A histidine on a helix of SmbP, a metal-binding protein from Gammaproteobacteria, lay in the middle of the site covered by this antibody Fv, with a serine and two aromatic side chains gathered around it.

Target sequence: MKKIAFIGCALLLVSSLGFAKDDHHECESALDKLKAAGEQDFVSTGHHEHQQAKEAHASGDYKKCADQASKALDHLKQG

Starting Fv: VH: EVTLKESGPALVKPTQTLTLTCTFSGFSLSEPGTALGWIRQPPGKALEWLANISDYDFKLYNPSLKNRLTISKDTSKNQVVLTMTNMDPVDTATYYCARLNSNYFAVWGQGTMVTVSS VL: DIQMTQSPSSLSASVGDRVTITCLASEDIDDSLAWYQQKPGKAPKLLIYAADTLESGVPSRFSGSGSGTDYTLTISSLQPEDFATYYCQQYDDIPPTFGGGTKVEIK

This is the structural model for those sequences.
């Protein structure tokens, strides 16, 4: 998986909205990786974290969504 | 221009199931960060949140009503549907759909009045 | 649930008056607060979000302030079109909850 080439505009990276946009993208990126996962695919608290991330997404709480989805990813079974 | 319009029955009898449809235009639920919600307001009273559905089809319900509510979407028709079971006269209210913008309700439909009475 | 308490429940004012409406949350809501205006027979209209950020198209005579549990909506010079009921809403926790409203009437 290669990064897309950046246009190289550093000014956009220091915008006051950078953290909010980062949480939103982190949330959805993690949820996309979890899309096919069911309860049996998790260890520990992973299923609960996945459900919390979905609820946070539905409430627009992207910081909580990103946090919970990242924790759920860490709790996926190693195949 | 973003618009939302609620439709459904004006009168429902106690114990019946209410089905409300929100038809929207000027945006798509597949747009990032887009979600729709339902809010009701009894005559002369405060607003009460009911349910949300996100572009990822994630759903959230008011815990006090979750046994009675179902929310779904039909992206091809630009519609969101709310179903509320076991209606009671206390459920008499104006029902609104609204577009969420980061946890607050940025654009509202005109509302539809639902009266629950024998 | 986070309880939102608005005060006053109603007030009478004249065109040109400065109007202040307060909203108290039962716990810290971290500036996750919106203000809405609702006229009779109409849907609510968003005025302010994030406690102090004006929604696009809202006149600058409206302002929001506060932090933690205590929030204020101010109308600096009341206009005829501002006679309405105003609601605060927290969106820090689920369920999002609304205040009981403040009715602003012509004196």
């Amino acid at each position: 998986m290669k990064k897309i080439a950046f246009i190289g505009c550093a000014l956009l990276l220091v915008s006051s909205l950078g953290f909010a946009k980062d949480d939103h993208h982190e949330c959805e990126s993690a949820l996309d990786k979890l899309k096919a996962a069911g309860e049996q695919d998790f260890v520990s608290t992973g299923h609960h974290e996945h459900q919390q991330a979905k609820e946070a997404h539905a409430s627009g709480d992207y910081k909580k969504c990103a946090d919970q989805a990242s924790k759920a990813l860490d709790h996926l079974k190693q195949g | 221009e973003v618009t939302l319009k609620e439709s459904g029955p004006a009168l429902v009898k106690p114990t019946q199931t209410l089905t409300l449809t929100c038809t929207f235009s000027g945006f798509s639920l597949s747009e990032p960060g887009t979600a729709l919600g339902w809010i009701r307001q009894p005559p002369g009273k405060a607003l009460e949140w009911l349910a949300n559905i996100s572009d990822y089809d994630f759903k959230l319900y008011n815990p006090s009503l979750k046994n009675r509510l179902t929310i779904s979407k039909d992206t091809s028709k630009n519609q969101v549907v709310l179903t509320m079971t076991n209606m009671d006269p206390v459920d008499t209210a104006t029902y609104y759909c609204a577009r969420l913008n980061s946890n607050y309700f940025a654009v509202w439909g005109q509302g539809t009045m639902v009266t629950v009475s024998s | 649930d986070i309880q939102m308490t608005q005060s006053p429940s109603s007030l009478s004012a004249s065109v040109g008056d400065r109007v202040t409406i307060t909203c108290l949350a039962s716990e810290d809501i971290d500036d996750s607060l919106a203000w809405y205006q609702q006229k009779p027979g109409k849907a609510p209209k968003l005025l302010i979000y994030a406690a102090d950020t004006l929604e696009s198209g809202v006149p600058s005579r409206f302002s929001g302030s506060g932090s933690g549990t205590d929030y204020t909506l101010t109308i600096s010079s009341l206009q005829p079109e501002d006679f309405a009921t105003y609601y605060c809403q927290q969106y820090d926790d689920i369920p999002p909850t609304f205040g009981g409203g403040t009715k602003v009437e012509i004196k």

All structures here were modeled, so every effect on binding is a prediction, not a measurement. Numbering runs sequentially along each chain, and binder residues are marked heavy or light.

The histidine was target H57, and its neighbors were heavy S54, Y56 and F58 in CDR-H2. Each design was built on and compared with the reference, the best design so far, beginning with the starting Fv.

## Heavy L100I

Heavy L100, in CDR-H3, grazed target A58. With L100I in the sequence, predicted affinity was essentially unchanged, and the reference stood. Isoleucine rested against target S59, apparently an even trade.

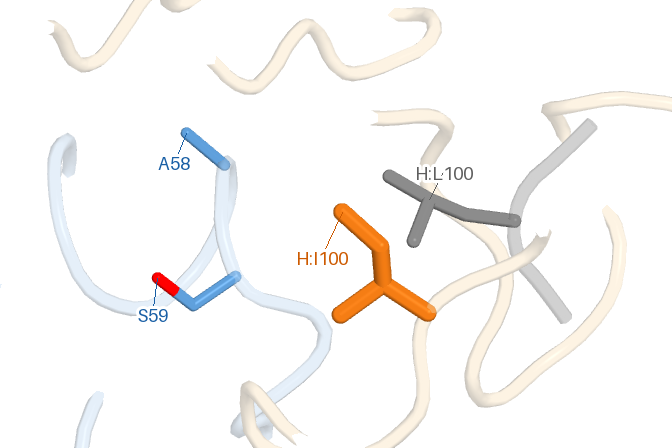
Heavy L100I, with the old side chain gray, the new one orange, and target A58 and S59 blue. Here and below, any dashes link polar atoms that lie close in one sampled model; only those that persist from model to model count as bonds in the text.

## Heavy S54T, Y56L and K59D

In CDR-H2, heavy S54 hydrogen-bonded to target H57, and heavy K59 brushed target A58. Heavy Y56 lay against target E28, L31, D32 and H57, hydrogen-bonding to D32. The computed verdict on this variant was strongly detrimental, and it was dropped. No reliable pose emerged. Leucine cannot supply tyrosine's hydrogen bond, but any of the mutations could have been responsible.

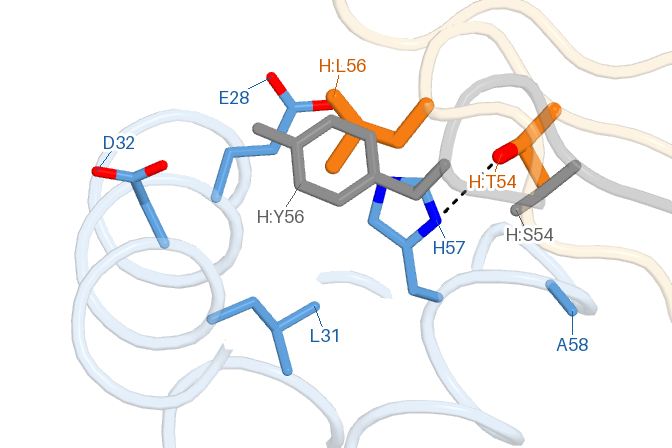
Heavy Y56L and S54T beside target E28, L31, D32 and H57.

## Heavy S102K

Heavy S102, in CDR-H3, had no consistent target contact. The S102K binder was predicted to bind more strongly and became the reference. Lysine only skimmed target S59 and G60, so the gain may have come from longer-range attraction to nearby target D61.

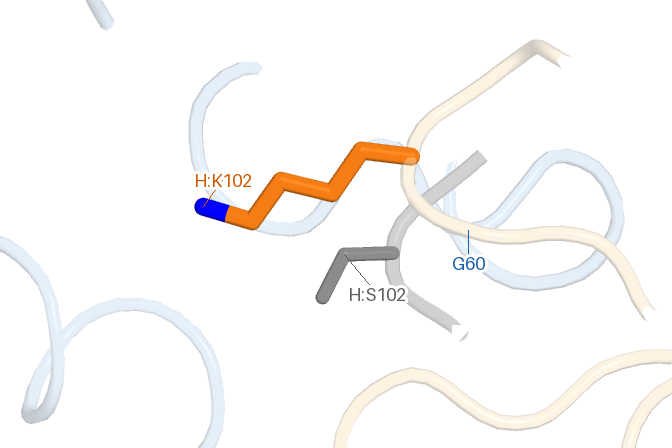
Heavy S102K near target G60.

## Heavy S54T, Y56F and L100M

Heavy S54 and Y56 hydrogen-bonded to target H57 and D32 respectively, while heavy L100 now leaned on target S59. The variant lost much of its predicted affinity and could not be placed reliably. Removing the tyrosine hydroxyl or adding threonine's branch might have disturbed those bonds, though neither was tested alone.

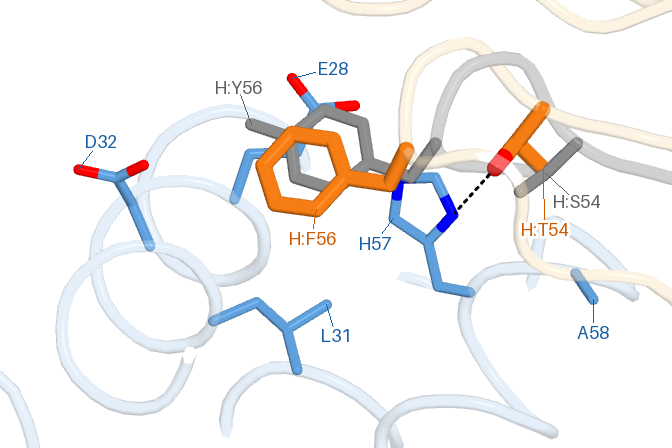
Heavy Y56F and S54T beside target E28, D32 and H57.

## Heavy N103R

Heavy N103, in CDR-H3, shared a backbone-to-backbone hydrogen bond with target S59. Once N103R was introduced, predicted affinity was lower. Arginine reached target G60 and formed a salt bridge with target D61, but the backbone bond disappeared. An added charge pair may not repay what the original residue provided.

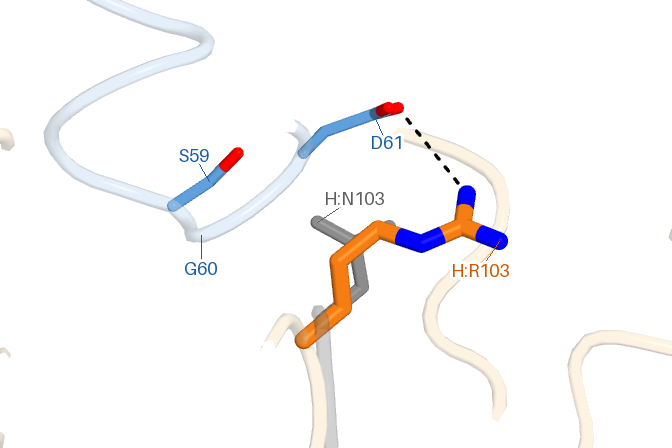
Heavy N103R with target S59, G60 and D61.

## Light I94L

Light I94, in CDR-L3, made glancing contact with target E55 and S59. I94L was judged inconsequential for modeled binding and was not kept. Leucine grazed only target E55, while heavy L60 gained contact with target A58. The position seemed too peripheral for this swap to matter.

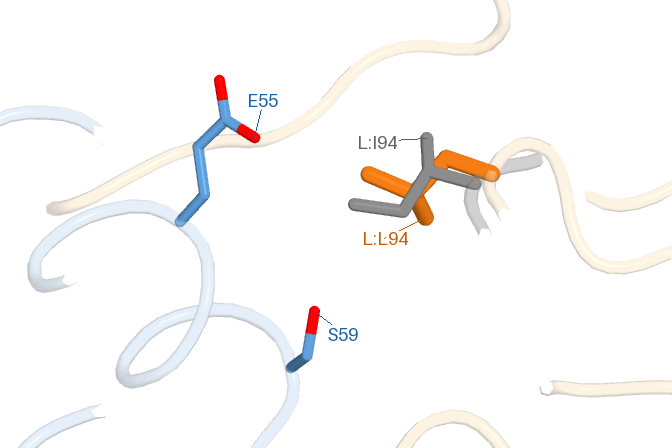
Light I94L near target E55 and S59.

## Heavy T34L, F58W and N103H

Heavy T34, in CDR-H1, brushed target Y62; heavy F58 nestled against target L31, K54 and H57; and heavy N103 held its backbone bond to target S59. This binder was predicted to bind far more weakly than the reference. Its pose was uncertain. Tryptophan may have overfilled the phenylalanine's space, but its effect could not be separated from the others.

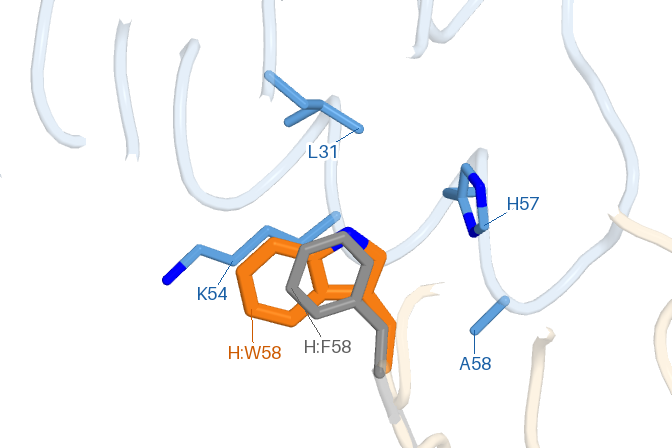
Heavy F58W, laid onto the earlier pose, with target L31, K54 and H57.

## Heavy S54Y

The small heavy S54 sat directly against target H57, its hydrogen-bond partner. The S54Y variant suffered a large loss of predicted affinity. No dependable pose remained, plausibly because an aromatic ring could not fit so close to the helix.

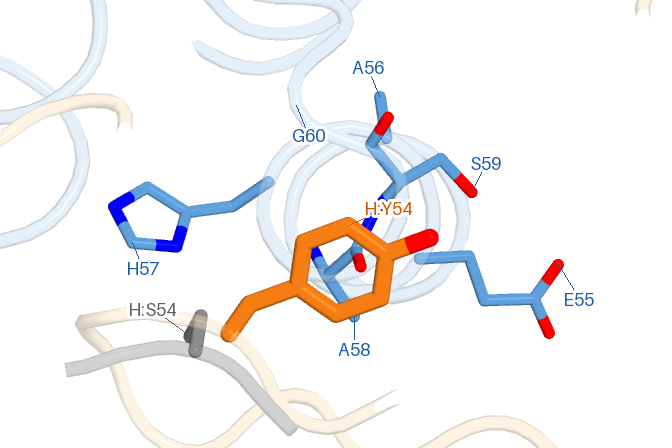
Heavy S54Y, laid onto the earlier pose, against target E55 through G60.

## Heavy N103M

Heavy N103 met target S59 through its backbone. With methionine in its place, affinity was expected to be lower. The backbone bond survived and methionine also pressed against target S59, so the contacts did not explain the loss.

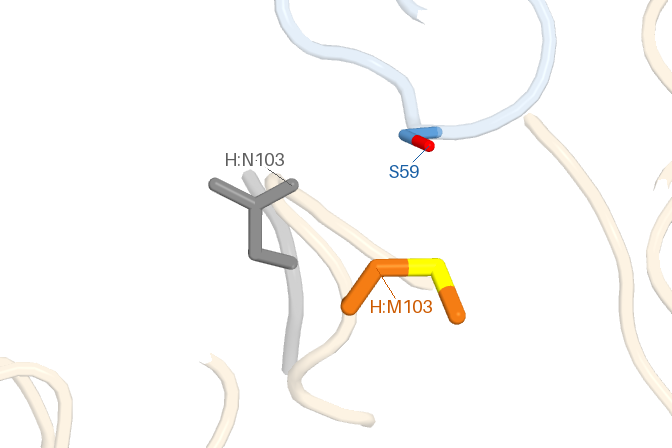
Heavy N103M beside target S59, with the old binder laid onto the new pose.

## Heavy G33Y, D55L and Y56A

Heavy G33, in CDR-H1, lightly touched target H24 and Y62. Heavy D55 sat near the similarly charged target E28, and heavy Y56 covered target E28, D32 and H57. The predicted effect was severely detrimental, with no trustworthy pose. Any relief of charge repulsion was perhaps outweighed by removing one ring or forcing another into a glycine's space.

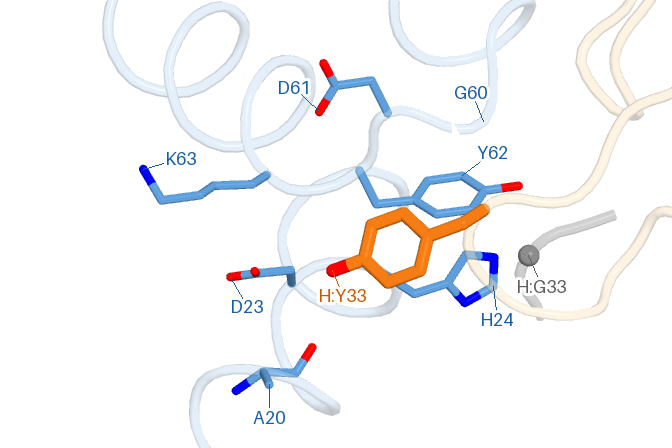
Heavy G33Y, laid onto the earlier pose, near target H24, D61 and Y62.

## Heavy F58Q

The ring of heavy F58 contacted target L31, K54 and H57. The F58Q binder was computed to bind far more weakly than the reference. It had no well-defined pose, suggesting that flexible, polar glutamine was a poor substitute for a flat, nonpolar surface here.

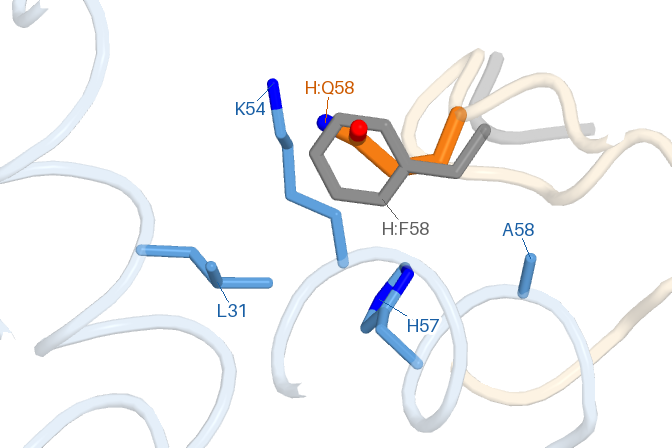
Heavy F58Q with target L31, K54 and H57.

## Heavy N103S

This mutation shortened heavy N103, the backbone partner of target S59. The variant lost predicted affinity. Serine kept only faint contact with target S59. Since arginine and methionine also fell short, asparagine may have helped to shape the loop.

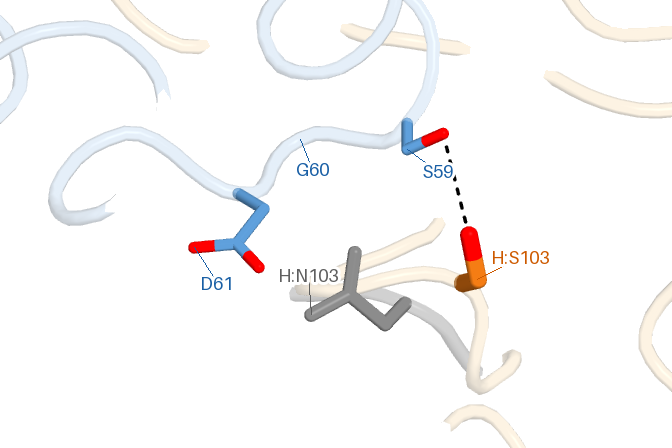
Heavy N103S near target S59, G60 and D61.

## Heavy A35I

Heavy A35, in CDR-H1, scarcely reached target A58. Once A35I was in the sequence, predicted affinity was higher, and it joined heavy S102K in the reference. Isoleucine settled against target A58, probably filling a gap with nonpolar surface. The gain came despite lost contacts between heavy P32 and target H24, and between heavy L100 and target S59.

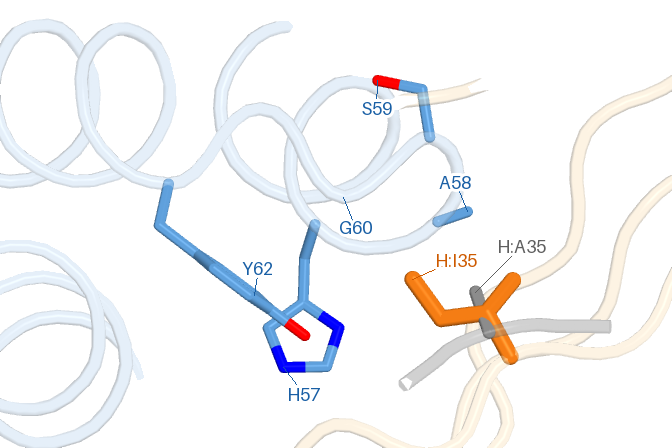
Heavy A35I with target H57, A58, S59 and Y62.

## Heavy K102E

Heavy K102 now lay against target G60 and D61. The computed verdict on reversing its charge was strongly detrimental, and lysine stayed. No convincing pose was obtained. Repulsion from target D61 would fit the order seen here: lysine above serine, and glutamate far below lysine.

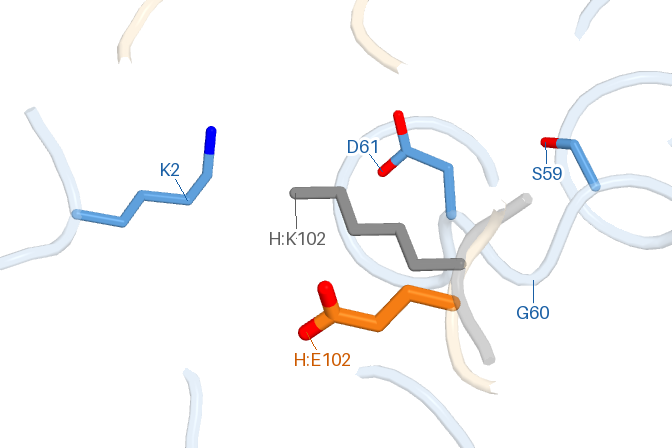
Heavy K102E, laid onto the earlier pose, near target K2, G60 and D61.

## Heavy S54D and N103K, light D92Y

Heavy S54 hydrogen-bonded to target H57, and heavy N103 rested on target S59 with its backbone bond intact. Light D92, in CDR-L3, had no stable target contact. This binder was predicted to bind more strongly than the reference and replaced it.

Heavy D54 kept the bond to target H57, fitted against both H57 and A58, and added a hydrogen bond to the A58 backbone. Heavy K103 lay along target G60 and D61, forming a salt bridge with the latter. Light Y92 found no lasting partner, while light I94 gained contact with target S59. The extra hydrogen bond was a plausible contributor, particularly as a similar salt bridge had not sufficed for heavy N103R, but no single mutation could be credited.

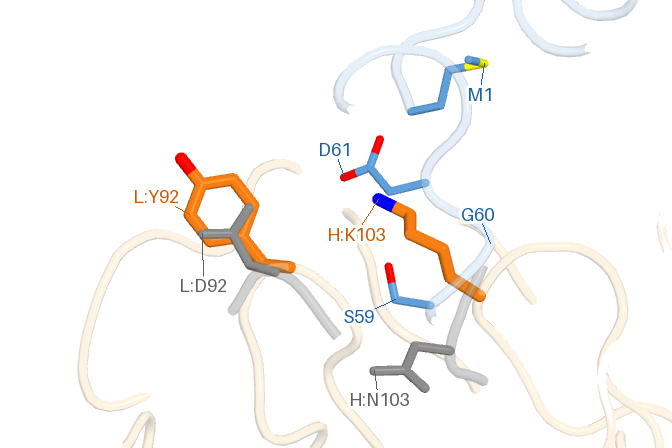
Heavy N103K and light D92Y with target M1, S59, G60 and D61.

## Light I94N

Light I94 now sat against target S59. The I94N variant roughly kept its predicted affinity, and the reference stood. Asparagine only brushed target S59, suggesting that the closer contact had contributed little.

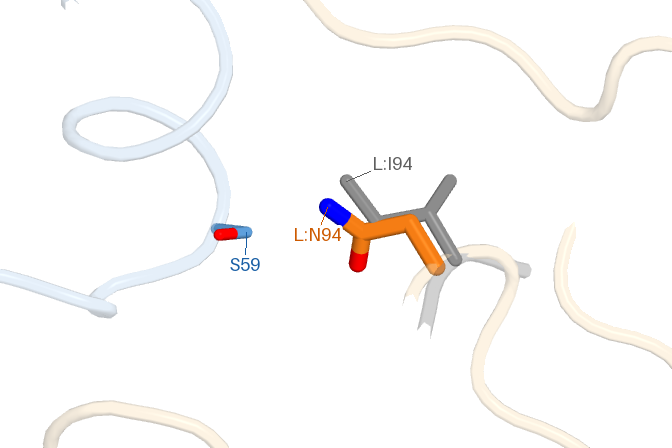
Light I94N beside target S59.

## The resulting interface

The best design carried heavy A35I, S54D, S102K and N103K with light D92Y. It was predicted to bind far better than the starting Fv, with a confidently modeled interface.

Final Fv: VH: EVTLKESGPALVKPTQTLTLTCTFSGFSLSEPGTILGWIRQPPGKALEWLANIDDYDFKLYNPSLKNRLTISKDTSKNQVVLTMTNMDPVDTATYYCARLNKKYFAVWGQGTMVTVSS VL: DIQMTQSPSSLSASVGDRVTITCLASEDIDDSLAWYQQKPGKAPKLLIYAADTLESGVPSRFSGSGSGTDYTLTISSLQPEDFATYYCQQYYDIPPTFGGGTKVEIK

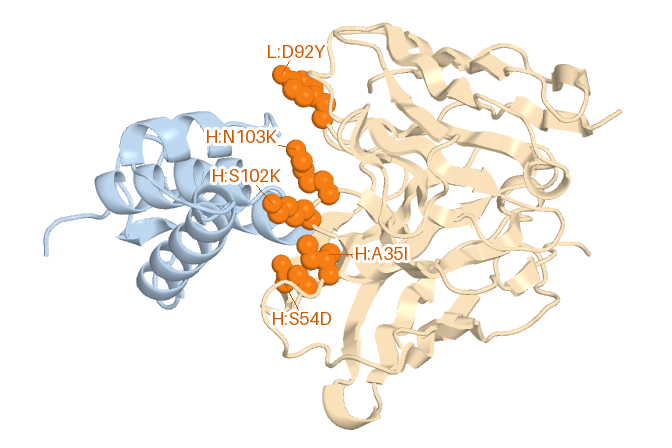
The final complex, with the target pale blue, the binder pale orange and the mutated side chains as orange spheres.

The predictions favored an interface carried by CDR-H2. Aromatic heavy Y56 and F58 covered target E28, L31, D32, K54 and H57, with the tyrosine hydrogen-bonding to D32; only the phenylalanine was tested alone. Heavy position 54 suited a compact hydrogen-bonding side chain beside target H57. Target A58 offered its backbone to heavy N52 and D54 and was well served by the larger nonpolar residue at heavy position 35.

Near target D61, the predictions favored lysine at heavy position 102, although it was not among the final close contacts. Heavy position 103 preferred asparagine to every single replacement tried, and lysine advanced only in combination. Light D30 and D52 met target K2 and K3 but were never varied, while light position 94 tolerated change. The changes to avoid were bulk at heavy position 54, loss of the ring at heavy position 58, negative charge at heavy position 102 and, less certainly, replacement of heavy Y56.